# A nanobody against a DUF6908 domain-containing protein

Target, a DUF6908 domain-containing protein: MSAKTIYKTLAPFFDAVDGTEEKALKFTAPGYMDLCIEALGYNDHEGRPVYSVAHYGEQNGDLMRDPDVTMGVDRETGTVEPLTYQNDYIGHYWEVYTDFVDGKPTKYYPAMKKDLAAMVTAWAKNIKAQGFNPAVHA

Starting nanobody, numbered sequentially along its chain: DVQLVESGGGLVQPGGSLRLSCVASGFTFSDYFMGWVRQAPGKGLEWVSEIYLVGSTAYADSVKGRFAISRDNAKNTLYLQMNRLKPEDTAVYYCARGEFGQGGLRYAGQGTQVTVSS

Predicted starting complex, target first:
């Protein structure tokens, strides 16, 4: 399952972030963009703490998300669900859940949910293969 | 090695159509989002379109409503249907594989020339 696979790889990074006062860390691996992870300080509609996971590039002096994906993390079930996607190089922004009433979404996008989960699963595999380590950060 | 081989370009009059193809090898095609970039004479690369793993798509404003990206995972092939072509669409078109943290898309092929001219 994509949600369990994402959790297995990223949970140690979320744990490292939680251990800091700032609730944010910049993880490093030689030859790759830094991996920036931040606990955003709120829960999603299922009560899951939300984290931002991102790489940043630079274009003409502007910081460019490549990408920035927010994720709901469920430590009880050992799962991660991507919630939003932003890529500044292509001007693209996705929200999986929309039209909130009383903190609950009334609309969601099934194809986008599947695509984002698949993309983040591949990203997590690359993060591991590229040598990112939750103990190695700036 | 990653190989991306583009085809289907040519000379076409304004208002005409072309369908570009890109055959991929050297990686598991279905595991990557794919896209098209183009380079007009004397210009830098311009992002055109992307298609994601289960079929979500995105387009540059300049081509929305005229171009349609698609993929066939069984054939390791990416497509770009280009309709209502304009002279400003004249460029070499490159097929590209998606890479997070690399500035978006990475291309590797020779591209295919599209020329839109009266």
């Amino acid at each position: 399952m994509s949600a369990k696979t994402i959790y297995k790889t990223l949970a140690p990074f979320f744990d490292a972030v939680d251990g800091t006062e700032e609730k944010a860390l910049k993880f490093t691996a030689p030859g790759y963009m830094d991996l920036c992870i931040e606990a955003l300080g709120y829960n999603d509609h299922e009560g899951r703490p939300v984290y931002s996971v991102a790489h940043y590039g630079e274009q003409n002096g502007d910081l460019m998300r490549d990408p920035d994906v927010t994720m709901g993390v469920d430590r009880e079930t050992g799962t991660v669900e991507p919630l939003t996607y932003q890529n500044d190089y292509i001007g693209h922004y996705w929200e999986v859940y929309t039209d909130f009433v009383d903190g609950k979404p009334t609309k969601y996008y099934p194809a986008m949910k599947k695509d984002l989960a698949a993309m983040v699963t591949a990203w997590a595999k690359n993060i591991k293969a590229q040598g990112f380590n939750p103990a190695v950060h700036a | 090695d990653v190989q991306l081989v583009e085809s289907g370009g040519g000379l076409v009059q304004p208002g005409g159509s072309l369908r570009l193809s890109c055959v991929a090898s050297g990686f598991t095609f279905s595991d990557y989002f794919m896209g098209w970039v183009r380079q007009a004479p004397g210009k830098g690369l311009e992002w055109v379109s992307e298609i994601y793993l289960v079929g979500s798509t995105a387009y540059a404003d300049s081509v929305k409503g005229r171009f349609a990206i698609s993929r066939d995972n069984a054939k390791n092939t990416l497509y770009l249907q280009m309709n209502r072509l304009k002279p400003e669409d004249t460029a070499v078109y490159y097929c590209a594989r998606g890479e997070f943290g690399q500035g978006g898309l990475r291309y590797a092929g020779q591209g295919t020339q599209v020329t839109v001219s009266s």

All structures and effects on binding are computed, not measured, and reflect how a predictive model judges the interface.

## The target's strands and adjoining helix

The first round changes binder Phe33 to Tyr and Ala58 to Tyr. Phe33 rests against target Met119, and Ala58 against target His92. The pair is predicted to boost binding and becomes the baseline. Tyr33 hydrogen-bonds to target Asn87, while Tyr58 lies against target His92 and Trp94 and hydrogen-bonds to the latter. Fuller coverage of these strand residues may help, though neither change is tested alone.

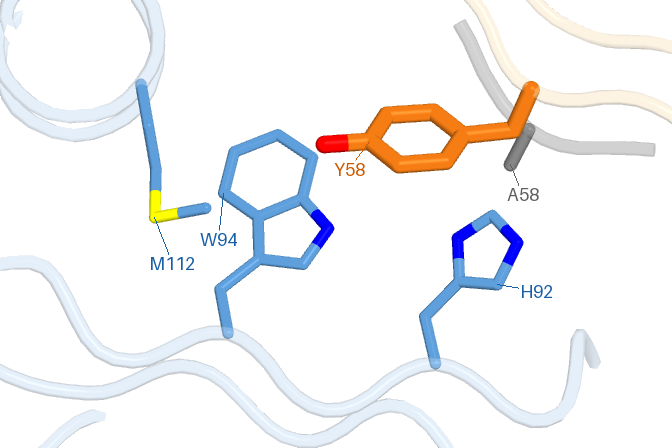
Ala58 to Tyr beside target His92 and Trp94, with the old side chain gray, the new one orange and target residues blue. The close-ups each come from a single predicted structure, whose polar contacts are dashed; the text counts only contacts that most of the models share.

Next, binder Tyr52 goes to Phe, Gly55 to Pro and Ser56 to Lys. Tyr52 hydrogen-bonds to target Tyr85 and His92 and nestles among Tyr85, Trp94, Asp115 and Met119. Gly55 and Ser56 both hydrogen-bond to target Asp115. The variant is expected to be a much weaker binder. It cannot be placed reliably on the target, so any explanation is tentative, but Phe lacks tyrosine's hydroxyl and Pro has no backbone NH to donate.

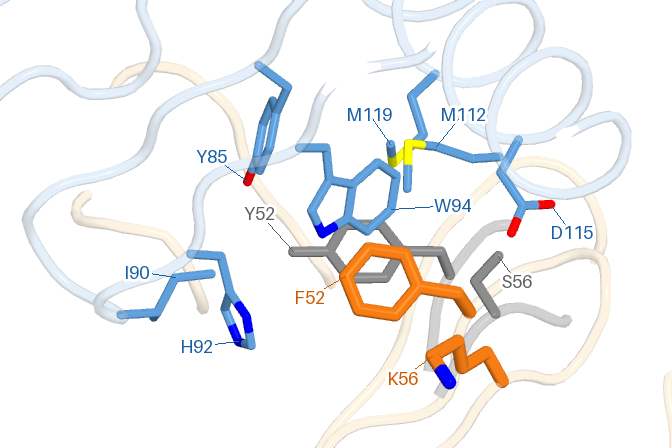
Tyr52 to Phe and Ser56 to Lys, with target Tyr85, His92 and Asp115.

The third round takes binder Tyr52 to Leu, Val54 to Trp and Glu99 to Tyr. Tyr52 bridges the target's strands and helix, Val54 touches target Lys114 and Asp115, and Glu99 hydrogen-bonds to target Asn126. These changes are predicted to diminish binding sharply. No dependable complex emerges to show which is responsible.

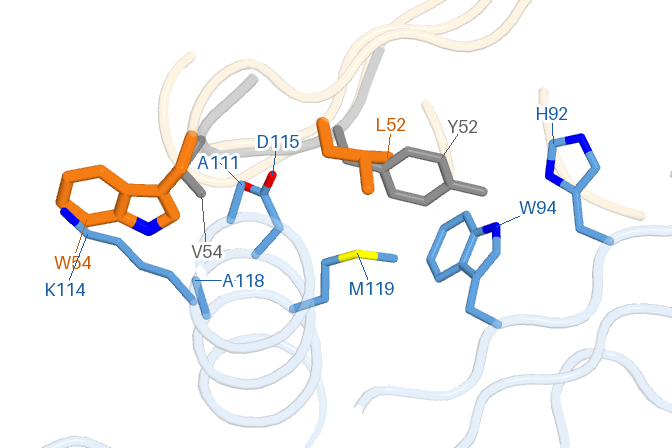
Tyr52 to Leu and Val54 to Trp, with target Trp94, Lys114 and Asp115.

Binder Tyr33 then returns to Phe while Tyr52 changes to Arg. In the baseline, the former hydrogen-bonds to target Asn87 and the latter to target Tyr85 and His92. A far weaker binder is expected, again with an uncertain position on the target. Since the starting design accommodates Phe33, the likelier cause is a flexible, charged Arg among largely nonpolar neighbours.

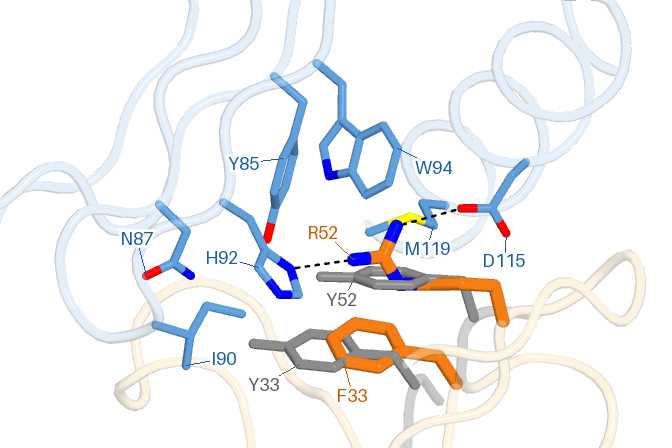
Tyr52 to Arg and Tyr33 to Phe, with target Tyr85, Asn87 and His92.

## Around target His92 and Trp94

The fifth round changes binder Tyr33 to Phe, Tyr58 to Val and Arg106 to Gly. The tyrosines hydrogen-bond to target Asn87 and Trp94 respectively, and Arg106 has no lasting contact. Predicted binding is essentially unchanged, so the baseline stays. Both bonds disappear, but Val58 still touches target His92 and Trp94, and binder Trp47 meets target Ile90. The two bonds therefore appear dispensable.

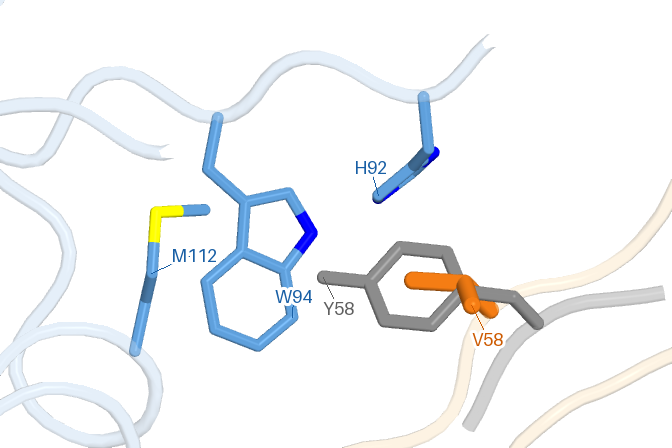
Tyr58 to Val, with target His92, Trp94 and Met112.

The same binder tyrosines, with their bonds to target Asn87 and Trp94, change again: Tyr33 to Trp and Tyr58 to Asn. This variant is expected to bind about as well as the baseline and is not carried forward. Trp33 leans on target Met119, and Asn58 hydrogen-bonds to target His92. Both positions seem able to trade one contact for another.

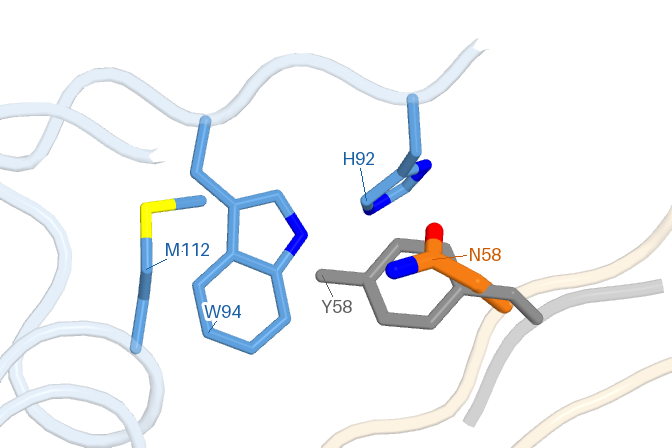
Tyr58 to Asn, with target His92, Trp94 and Met112.

In the seventh round, binder Tyr52 goes to Val and Tyr58 to Glu. Both rings touch target Trp94, and Tyr52 also reaches target Tyr85. The combination is predicted to diminish binding. Val52 retains contact with target Trp94, Asp115 and Met119 but forms neither of tyrosine's hydrogen bonds, and Glu58 touches only target His92. Valine's short reach is a plausible cause, although the new charge may contribute.

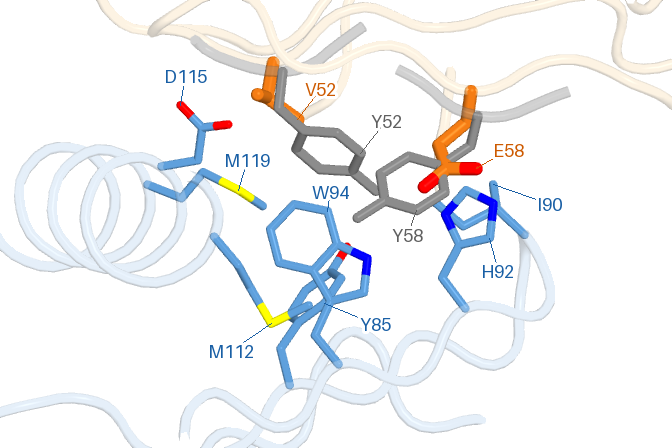
Tyr52 to Val and Tyr58 to Glu, with target Tyr85, His92 and Trp94.

## Along the helix at target Asp115

Binder Ser56 now changes to Ile and Tyr58 to Thr. Ser56 hydrogen-bonds to target Asp115 through both side chain and backbone, while Tyr58 covers target His92 and Trp94. The result is expected to be a stronger binder and becomes the baseline. Ile56 keeps the backbone bond and adds contacts with target Trp94, Ala111 and Met112. Thr58 touches only target His92, and binder Tyr33 loses its bond to target Asn87. The added nonpolar packing probably outweighs these losses.

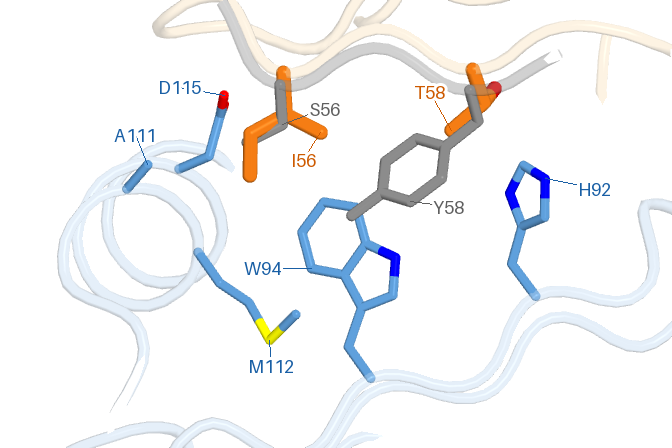
Ser56 to Ile and Tyr58 to Thr, with target His92, Trp94, Met112 and Asp115.

The ninth round takes binder Asp31 to Pro and Leu53 to Asn. Asp31 touches target Ala122 and forms a salt bridge with target Lys125, and Leu53 lies on target Ala118 and Met119. Binding is predicted to diminish greatly. The salt bridge and leucine's packing both vanish, as do the backbone bonds from binder Gly55 and Ile56 to target Asp115. Polar Asn probably suits this nonpolar patch poorly, but either change could be responsible.

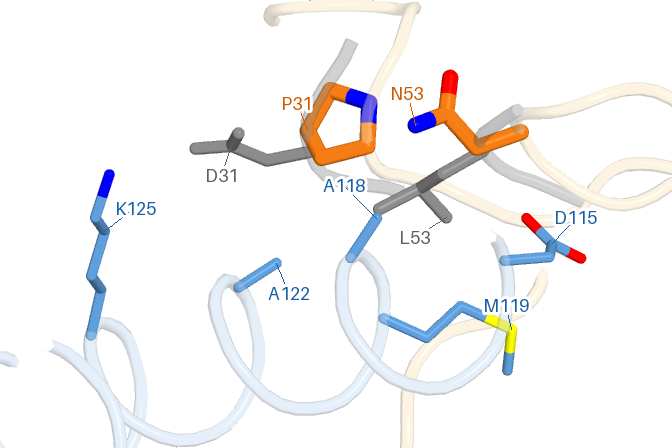
Leu53 to Asn and Asp31 to Pro, with target Ala118, Met119 and Lys125.

Next come binder Glu50 to Ser, Tyr52 to Leu and Glu99 to Lys. Glu50 touches target Ile90, Tyr52 hydrogen-bonds to target Tyr85 and His92, and Glu99 now bonds to target Gln130. The expectation is a much weaker binder. Leu52 contacts target His92, Asp115 and Met119 without hydrogen bonds, while Ser50 and Lys99 only graze the surface. Nonpolar contact alone seems a poor substitute for the lost polar links.

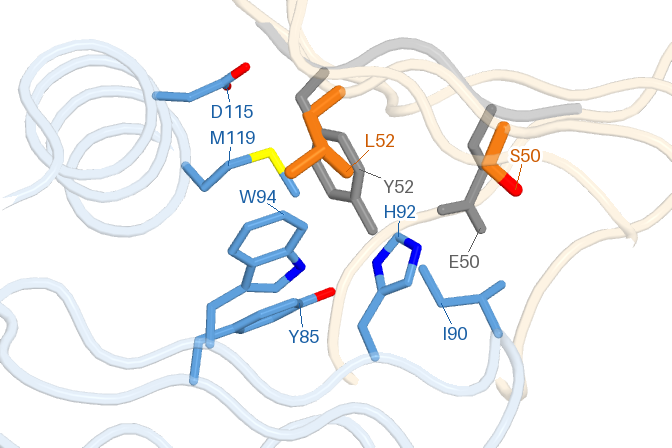
Tyr52 to Leu and Glu50 to Ser, with target Tyr85, Ile90 and His92.

The eleventh round changes binder Leu53 to Glu and Ile56 to Leu. Leu53 covers target Ala118 and Met119, and Ile56 sits among target Trp94, Ala111, Met112 and Asp115. Together the changes are predicted to diminish binding severely. Glu53 merely brushes the helix, Leu56 loses target Ala111 and Met112, and the loop's backbone bonds to target Asp115 disappear. A charge on the nonpolar patch, perhaps with the altered branching at 56, may unseat the loop.

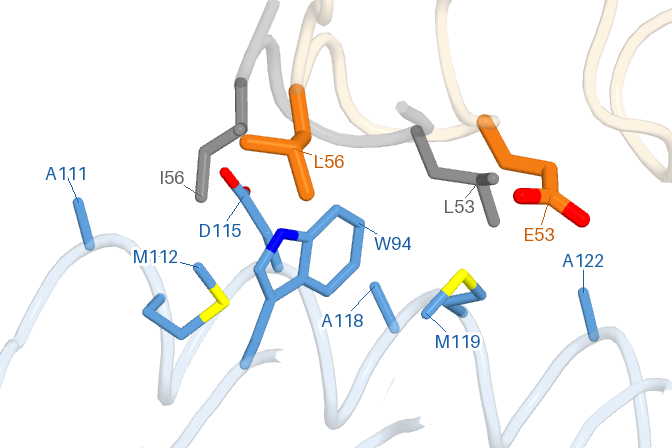
Ile56 to Leu and Leu53 to Glu, with target Met112, Asp115 and Met119.

Binder Tyr32 then goes to Phe and Gly55 to Ala. Tyr32 only skims target Asn126, and the Gly55 backbone bonds to target Asp115. Little difference in binding is predicted, and the baseline stands. Phe32 makes no persistent contact and Ala55 keeps the backbone bond, which suggests room for a methyl group there.

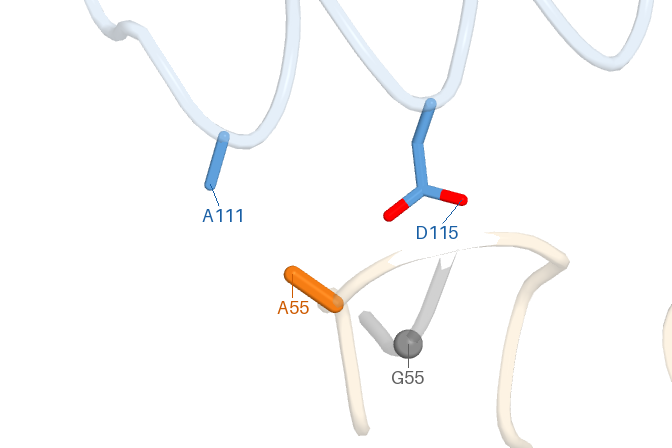
Gly55 to Ala, with target Ala111 and Asp115.

## The binder's second loop and its surroundings

The thirteenth round changes binder Glu50 to Lys, Tyr52 to Phe and Val54 to Ile. Glu50 meets target Ile90, Tyr52 bonds to target Tyr85 and His92, and Val54 rests on target Lys114 and Asp115. This design is expected to be a far weaker binder. Without a trustworthy pose, the missing hydroxyl, reversed charge and extra bulk all remain possible causes.

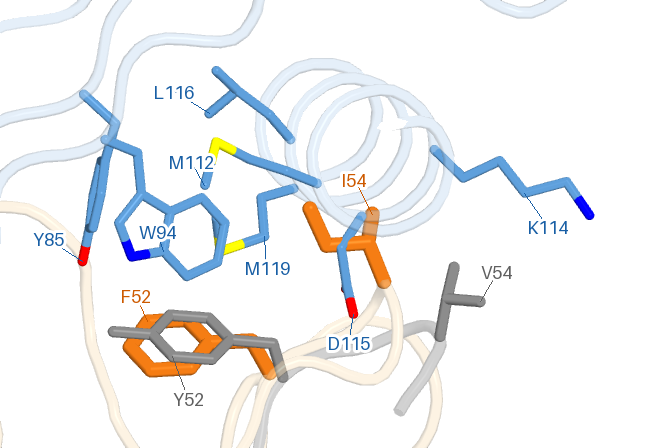
Tyr52 to Phe and Val54 to Ile, laid onto the baseline's pose beside target Tyr85, Lys114 and Asp115.

Another round pairs binder Tyr52 to Ile with Val54 to Asn. The tyrosine ring sits against target Tyr85, Trp94 and Met119, and the valine against target Lys114 and Asp115. Binding is predicted to diminish steeply, and the complex cannot be modelled with confidence. Every replacement of Tyr52 has accompanied a decline, which implicates it, though it never changes alone.

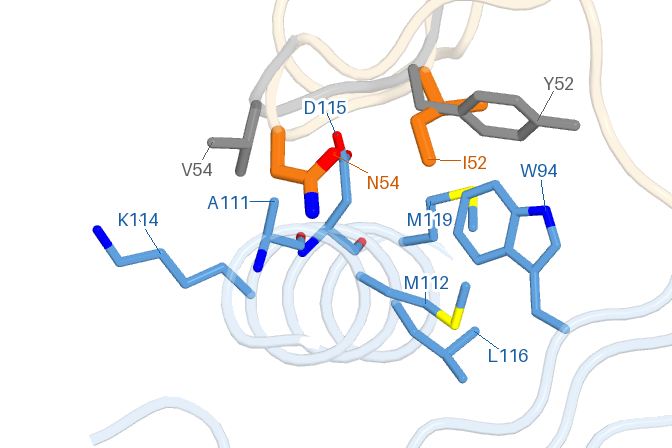
Tyr52 to Ile and Val54 to Asn, laid onto the baseline's pose beside target Trp94, Asp115 and Met119.

The fifteenth round takes binder Leu53 to Phe, Thr58 to Tyr and Leu105 to Phe. Leu53 touches target Ala118 and Met119, Thr58 touches target His92, and Leu105 has no stable partner on the target. The set is predicted to boost binding and is kept. Phe53 extends leucine's contacts to target Ala122, Tyr58 regains its hydrogen bond to target Trp94, and Phe105 remains unengaged. Broader coverage of the helix and the restored bond may both contribute.

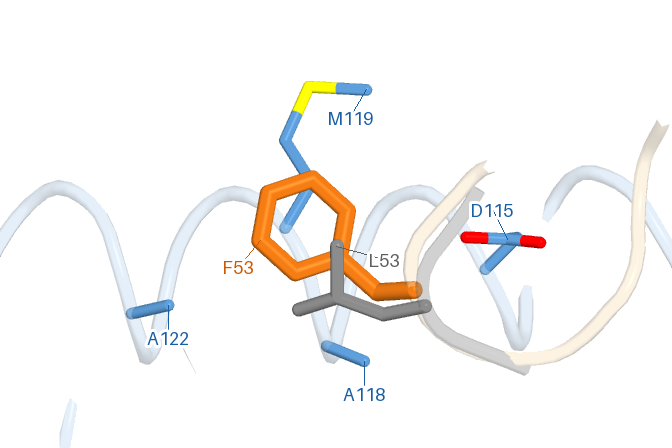
Leu53 to Phe, with target Asp115, Ala118, Met119 and Ala122.

## The whole interface

The best design carries Phe33 to Tyr, Leu53 to Phe, Ser56 to Ile, Ala58 to Tyr and Leu105 to Phe. Its interface is modelled confidently, and it is expected to be a far stronger binder than the starting nanobody.

Final nanobody: DVQLVESGGGLVQPGGSLRLSCVASGFTFSDYYMGWVRQAPGKGLEWVSEIYFVGITYYADSVKGRFAISRDNAKNTLYLQMNRLKPEDTAVYYCARGEFGQGGFRYAGQGTQVTVSS

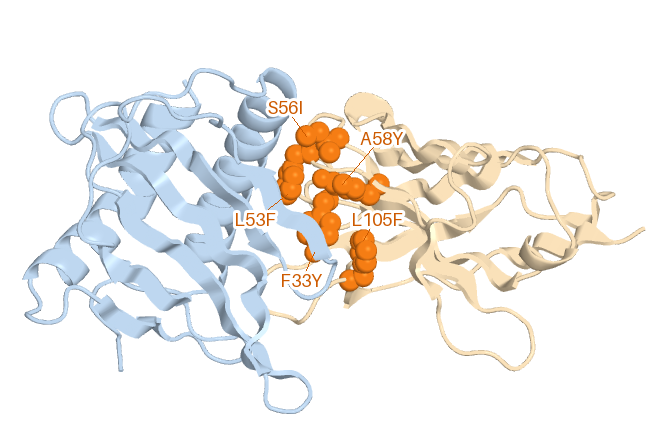
The final complex, with the target pale blue, the binder pale orange and side chains that differ from the start as orange spheres.

The predictions favor a binder that spans the target's strands and helix, with Tyr52 hydrogen-bonded to target Tyr85. They favor nonpolar side chains along the helix: Phe53 over target Ala118, Met119 and Ala122, and Ile56 against target Trp94 and Met112. The backbone of binder residues 53 to 56 holds target Asp115, and binder Asp31 pairs with target Lys125.

A second patch is never varied. There, binder Phe100 sits among target Pro67, Tyr85, Met119 and Trp123, and the backbone of binder residues 101 to 103 bonds to target Asp66. Elsewhere on the binder, position 33 accepts different aromatics, 55 accepts Gly or Ala, and 58 accepts several uncharged side chains.

Although the evidence comes from combined changes, the predictions argue against replacing Tyr52, putting a polar or charged residue at 53, or disturbing the loop's backbone bonds to target Asp115.